Engineer: The target is a STAS/SEC14 domain-containing protein from Hyphomicrobiales: MIQILSAPDNVAAFHVAGTVTASDYDQMIPAIEEKLSDHEDIGILADLTGFEDMTGDALRRDLEYGLSKLGEFHRFKRAAVISDKQWIKAATEMTGKLFPQVEARVFHENEKSKAMEWVSAVH

The starting nanobody, numbered sequentially along the chain, is: EVQLVESGGGLVQAGGSLRLSCAASGSVSNVYYEGWYRQAPGKQRVVVASIVSDGGTVYSNSVKGRFTISRDNAKNTVYLQMNSLKPEDTAVYYCWLLQRREGAYWGQGTQVTVSS

A model of the two together, with the target as the first chain:
Amino acid sequence: MIQILSAPDNVAAFHVAGTVTASDYDQMIPAIEEKLSDHEDIGILADLTGFEDMTGDALRRDLEYGLSKLGEFHRFKRAAVISDKQWIKAATEMTGKLFPQVEARVFHENEKSKAMEWVSAVH
Amino acid sequence: EVQLVESGGGLVQAGGSLRLSCAASGSVSNVYYEGWYRQAPGKQRVVVASIVSDGGTVYSNSVKGRFTISRDNAKNTVYLQMNSLKPEDTAVYYCWLLQRREGAYWGQGTQVTVSS
């Protein structure tokens, strides 16, 4: 389940809870594309504090969307991930190595305001 | 913990084939993603092919129809069959693996060089 969060105009922000499905990606992708249509560069904030799992269809959709954006990764200036889980920190680090045009950073669960401030300050 | 060891790289002429292997050792379970990315000199790393947890595959457009990713669960090994190789396929190929609640792992890479 994904909930769209209130955020600055240049940020697409989501709270992720429970198991992420392909249907959740059908909600998240249009929200990201709307921000891209309004701004040359955007930030992404993912609050993963409620995250538990992803379905195989969701995992496939995630990779397919990422591959469709290979020529446009420079428009995703910053990505903030909120989690205290070590394996999520490792996954974020791996993703950052695969997409080095995006500056990715992991924030503690008590740093949500700091994460939002950082991800919205794109220069 | 998981350790990943790539093998099967080498020098091959354009139009040729190679089969890369990625052997995983350790506690391999609950895998979200496993697959291959590559990095050519002076270029950014790019995902090439992946198998997701339900057995589905995802390929970059540059390799569709030429490369096939597969898994042998008994050996904890992922293969990348690379056919119709082109000079632009020249890169270091890395395997990678993400486990649910365990972490992310990648290997040290294997060089693939395709001569004209």

Analyst: Every structure and outcome here comes from prediction, with nothing measured in a lab.

Engineer: What does D54F/Y59F do to the starting binder?

Analyst: It ranks far worse. In CDR2, D54 formed a salt bridge with target R60, despite lying near the like-charged D57, while Y59 only grazed target L67. Phenylalanine cannot form that bridge, but with no reliable pose, the cause stays uncertain.

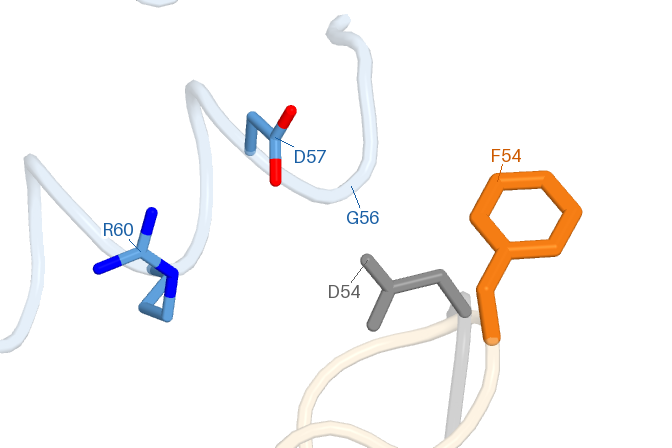
Binder D54F is shown by target G56, D57 and R60, with the old side chain gray, the new one orange and target residues blue. These views use one predicted model apiece and draw its polar contacts as dashes; the description keeps to bonds found in a majority of the models.

Engineer: And Y59F/L97R?

Analyst: The ranking is essentially unchanged, so the start remains the template, our running best. F59 grazes target L67 as tyrosine did, and CDR3 position 97 gives up a faint touch on target M94. Both positions seem peripheral.

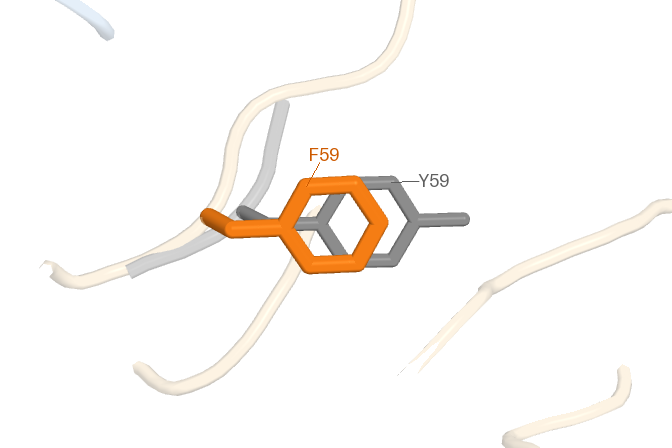
Binder Y59F has no target residue near enough to draw.

Engineer: How about G56S/R101L?

Analyst: It outperforms the template in silico and takes its place. In CDR2, S56 brushes target R60 as glycine did. In CDR3, leucine takes over arginine's contact with target W87. An uncharged, hydrophobic side chain may suit that ring, but neither replacement can be credited alone.

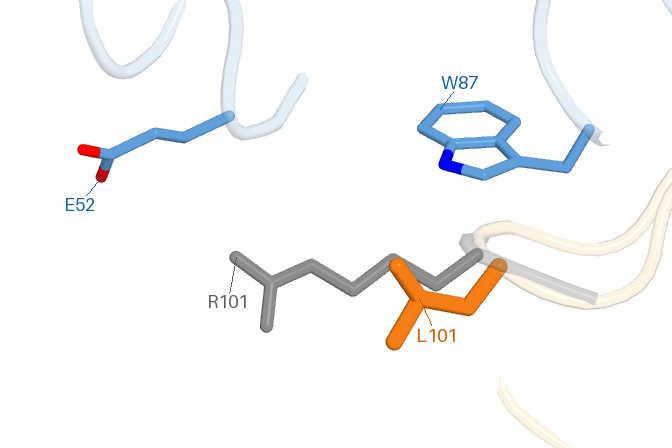
Binder R101L appears with target E52 and W87.

Engineer: What happens with D54N/R100S?

Analyst: It is predicted to bind much more weakly. N54 trades the salt bridge with target R60 for a hydrogen bond to D57. In CDR3, R100 paired with target D53, hydrogen-bonded to the E52 backbone and lay against W87; serine hardly reaches D53 or W87. Losing both charge pairs probably matters.

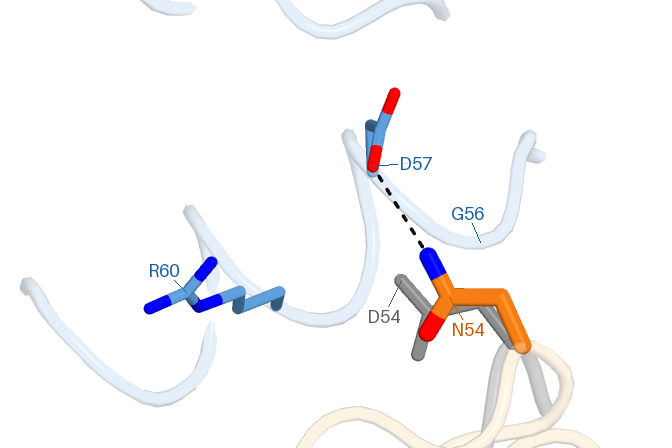
Binder D54N is drawn beside target G56, D57 and R60.

Engineer: What about Y33W/L101R?

Analyst: The predicted effect is negative. In CDR1, tryptophan extends to target M94 and L98 but loses tyrosine's hydrogen bond to the target L59 backbone. R101 bonds to the target E52 backbone while R100 stops doing so, and binder D54 loses its salt bridge. The extra packing apparently doesn't compensate.

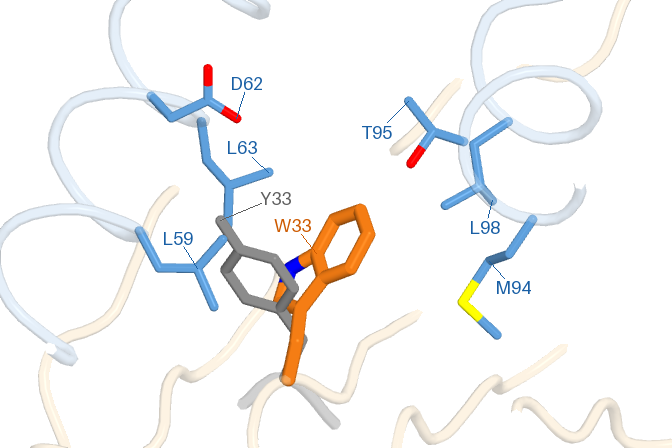
Binder Y33W is shown among target L59, D62, L63, M94, T95 and L98.

Engineer: And Y33M/R100K?

Analyst: That ranks worse. Methionine still lies against target L59 and L63 but has no hydroxyl to bond with the backbone. Lysine preserves arginine's contacts, while binder D54 loses its bridge to target R60. The missing polar links are plausible causes.

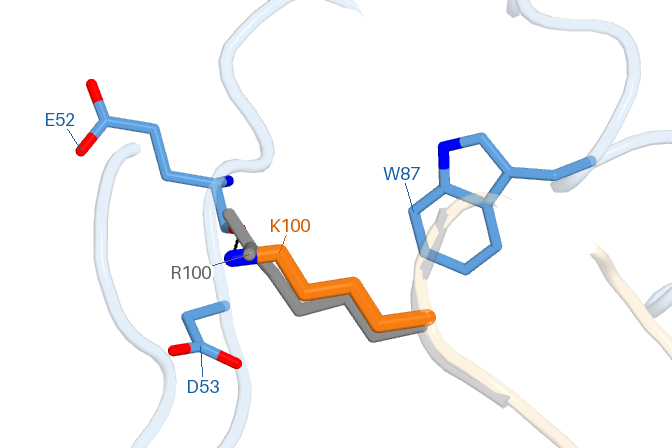
Binder R100K appears with target E52, D53 and W87.

Engineer: How does Y32S/A104I fare?

Analyst: It underperforms badly in silico, with no dependable pose. In CDR1, Y32 hydrogen-bonded to target D53 and the M54 backbone while resting on L59 and W87. Serine is probably too short for both jobs, and isoleucine could crowd target M94, which CDR3's A104 touched.

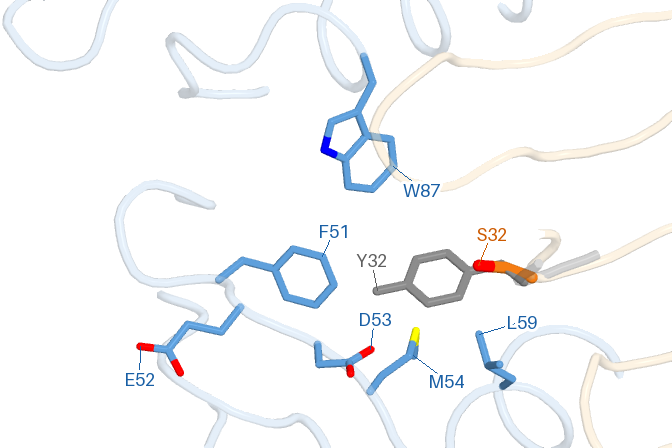
Binder Y32S is drawn with target F51, E52, D53, M54, L59 and W87.

Engineer: What does S53H/Y59H give?

Analyst: It is expected to hurt. Both CDR2 histidines stay marginal, like the residues they replace: H53 by target G56 and L59, H59 by target L67. Binder D54 slips off target G56, but the contacts offer little explanation.

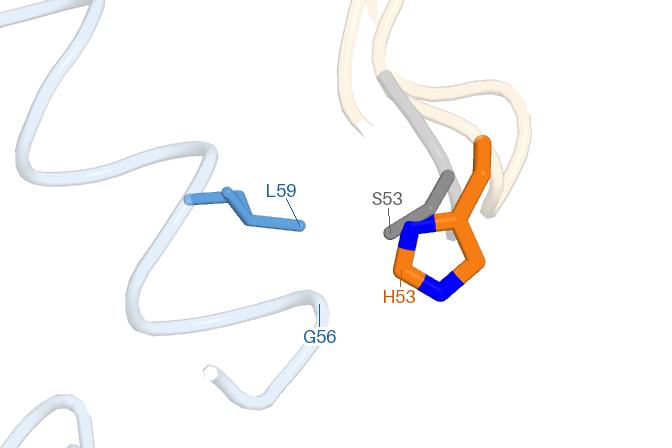
Binder S53H is shown near target G56 and L59.

Engineer: And D54E/R100K?

Analyst: The candidate ranks worse, although both charges are conserved. K100 keeps arginine's contacts, but E54 loses the bridge to target R60 and sits near the negative D57. The longer acid may place its charge less well.

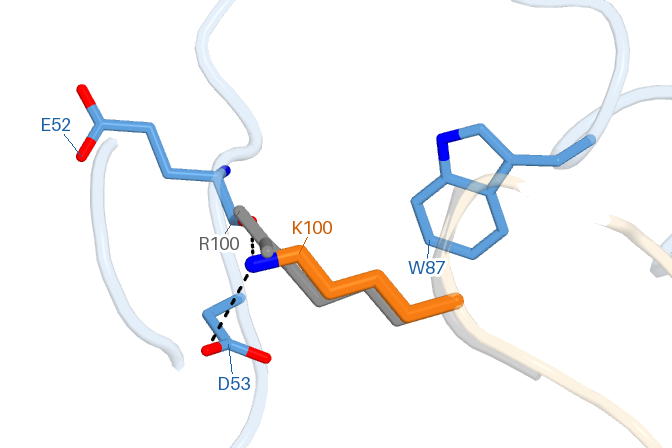
Binder R100K is drawn beside target E52, D53 and W87.

Engineer: What about S53Q/L101S?

Analyst: It is predicted to bind more weakly. Glutamine settles against target L59, which serine only grazed, but S101 largely gives up leucine's contact with target W87. Binder Y32 also loses its backbone hydrogen bond and D54 its salt bridge. Those losses may outweigh the new contact.

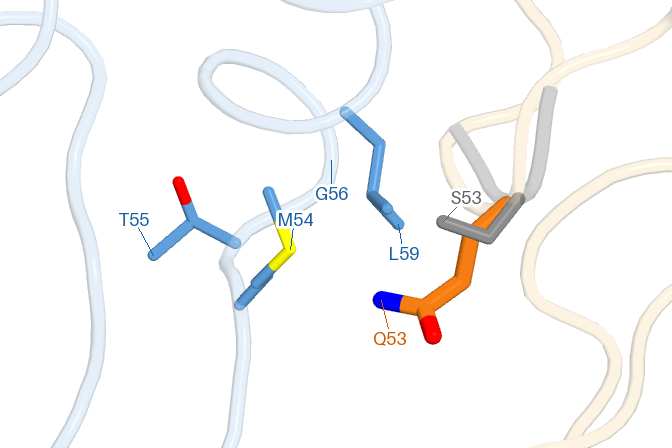
Binder S53Q appears with target M54, T55, G56 and L59.

Engineer: How about Y33W/R100N?

Analyst: The predicted effect is strongly negative, and the binder's placement becomes uncertain. Tryptophan lacks the hydroxyl with which Y33 could bond to the target L59 backbone, and neutral asparagine cannot replace the salt bridge to target D53. Two anchors may be going at once.

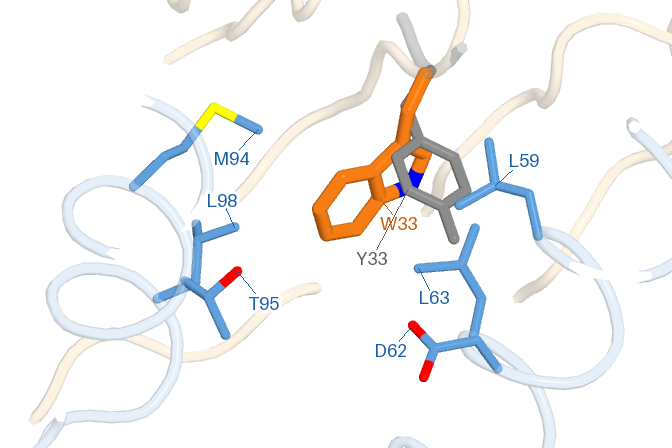
Binder Y33W is drawn with target L59, D62, L63, M94, T95 and L98.

Engineer: And Y32W/G103R?

Analyst: It ranks far worse. W32 lies against target F51, M54, L59 and W87 but makes neither of tyrosine's hydrogen bonds. In CDR3, G103 skimmed target W87 and A90, whereas arginine finds no lasting partner. Binder R100 also loses packing and its backbone bond, suggesting that the added bulk disturbs it.

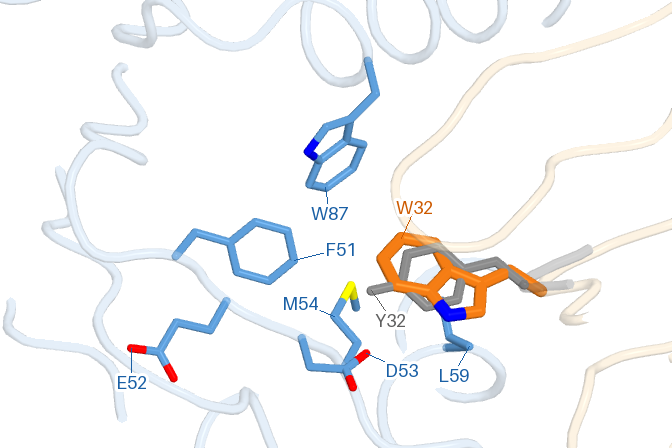
Binder Y32W is shown among target F51, E52, D53, M54, L59 and W87.

Engineer: What comes of D54E/G103D?

Analyst: It underperforms in silico. Here E54 keeps the bridge to target R60, though it again lies near D57. D103 only skims target A90 and leaves W87. Repulsion from D57, or an acid beside a hydrophobic patch, could be responsible.

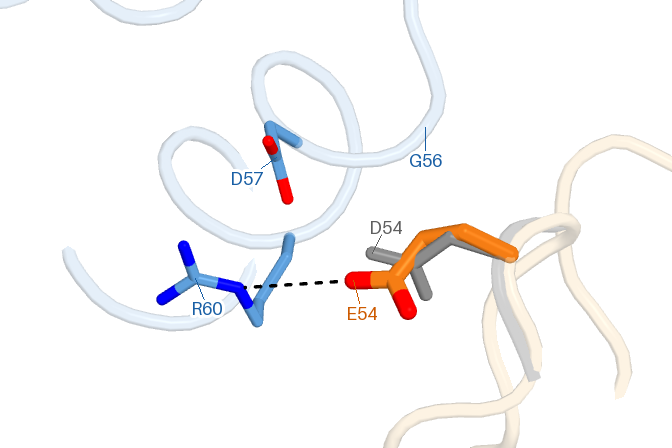
Binder D54E appears beside target G56, D57 and R60.

Engineer: And Y59Q/G103E?

Analyst: It is expected to hurt considerably. Q59 still grazes target L67, E103 loses glycine's light touch on target W87, and binder D54 loses its salt bridge. These changes hardly explain so large a drop; perhaps CDR3 needs glycine's flexibility.

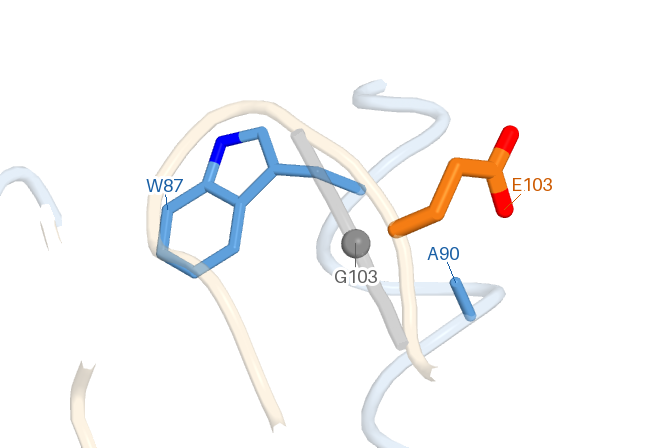
Binder G103E is drawn with target W87 and A90.

Engineer: What about D54T/L98Q?

Analyst: It ranks far worse and yields no trustworthy pose. Threonine removes the charge that paired with target R60, and glutamine puts a polar group where CDR3's L98 rested on target A91. Either could be costly.

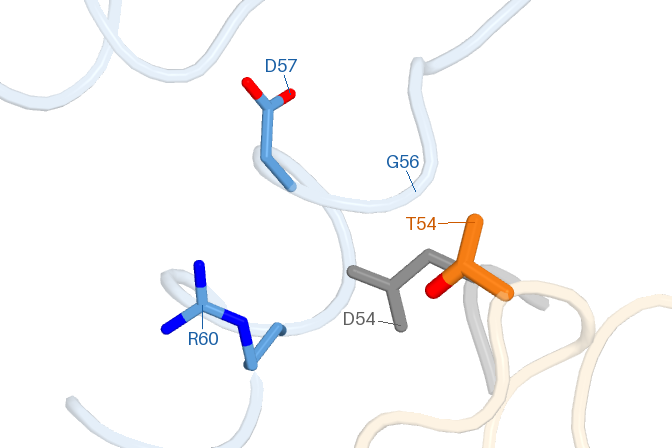
Binder D54T, overlaid on the earlier design's pose, is shown with target G56, D57 and R60.

Engineer: How does Y32L/R100K do?

Analyst: It is predicted to bind much more weakly. Leucine keeps the contacts with target L59 and W87 but cannot hydrogen-bond to D53 or M54. Lysine again retains arginine's contacts, so I suspect the missing tyrosine hydroxyl, though the replacements aren't separated.

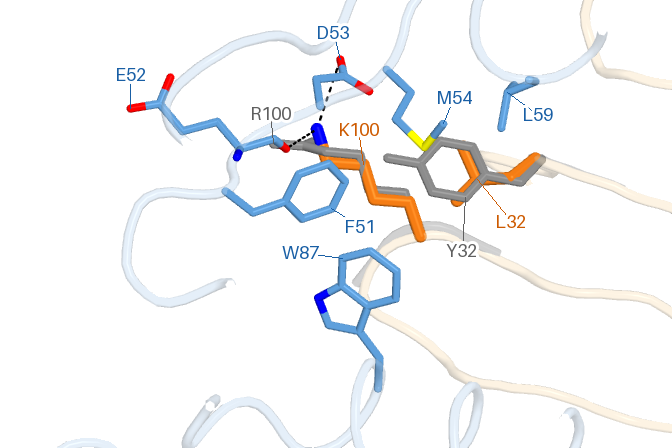
Binder Y32L/R100K appears with target F51, E52, D53, M54, L59 and W87.

Engineer: And S50N/S53Q?

Analyst: The predicted effect is positive, and this becomes the template. Two CDR2 serines that scarcely reached the target give way to longer amides, N50 against target L63 and Q53 against L59. Binder W96 shifts from target M94 to T95, and W106 gains a hydrogen bond to the M94 backbone. Fuller packing may explain it, though S53Q ranked worse alongside L101S and neither replacement is isolated.

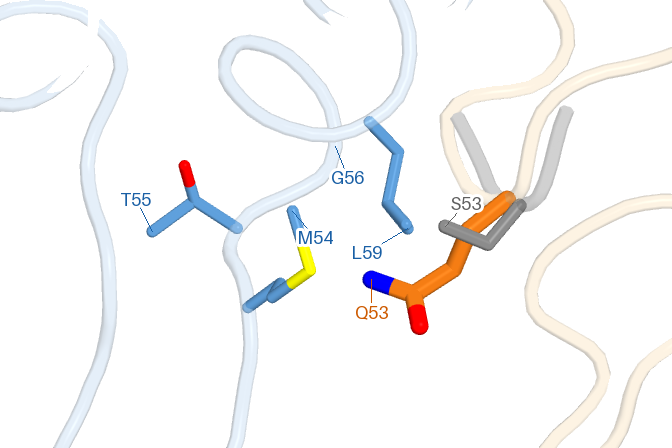
Binder S53Q is drawn near target M54, T55, G56 and L59.

Engineer: What does Y33F/G103F do?

Analyst: It underperforms by a wide margin in silico, leaving the pose unresolved. Y33 hydrogen-bonded to target D62 and the L59 backbone, which phenylalanine's ring cannot do. F103 adds bulk where glycine skimmed target W87 and A91. Lost bonds or crowding could each contribute.

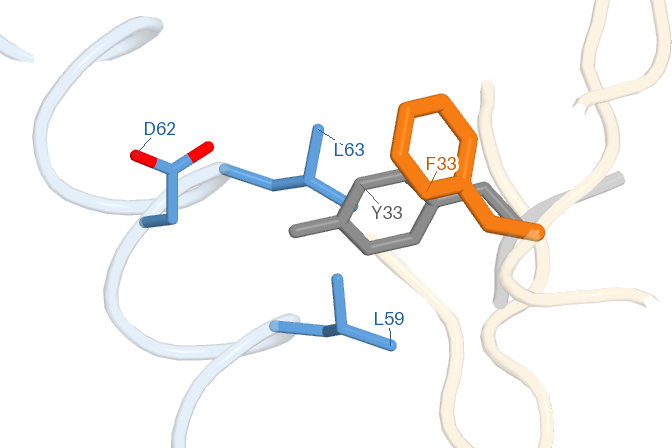
Binder Y33F is shown with target L59, D62 and L63.

Engineer: Which design comes out best overall?

Analyst: The one carrying S50N/S53Q/G56S/R101L, which ranks far better than the start and has a confidently predicted interface: EVQLVESGGGLVQAGGSLRLSCAASGSVSNVYYEGWYRQAPGKQRVVVANIVQDGSTVYSNSVKGRFTISRDNAKNTVYLQMNSLKPEDTAVYYCWLLQRLEGAYWGQGTQVTVSS

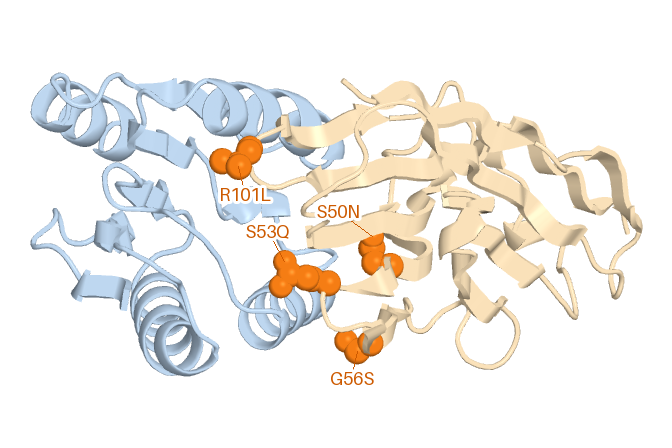
The final complex shows the target in pale blue, the binder in pale orange and the side chains changed from the start as orange spheres.

Engineer: So what does this target want from a binder?

Analyst: The predictions favor hydrophobic contact with the helical residues L59, L63, W87, M94 and L98 of the target, held in place by specific polar bonds. In the binder, that means tyrosines at 32 and 33: one bonds to target D53 and the M54 backbone, the other to D62 and the L59 backbone. They favor arginine at 100, pairing with target D53, and aspartate at 54, although its bridge to target R60 is not evident in the final model. Leucine at 101 against target W87 and amides at 50 and 53 against target L63 and L59 also belong to the favored design.

Since replacements came in pairs, each preference is an inference. The predictions argue against trading either tyrosine's hydrogen bonds for hydrophobic bulk, removing the charge at binder position 54 or 100, or putting large or charged side chains in place of binder G103. Even the conservative D54E and R100K appear only in candidates that rank worse.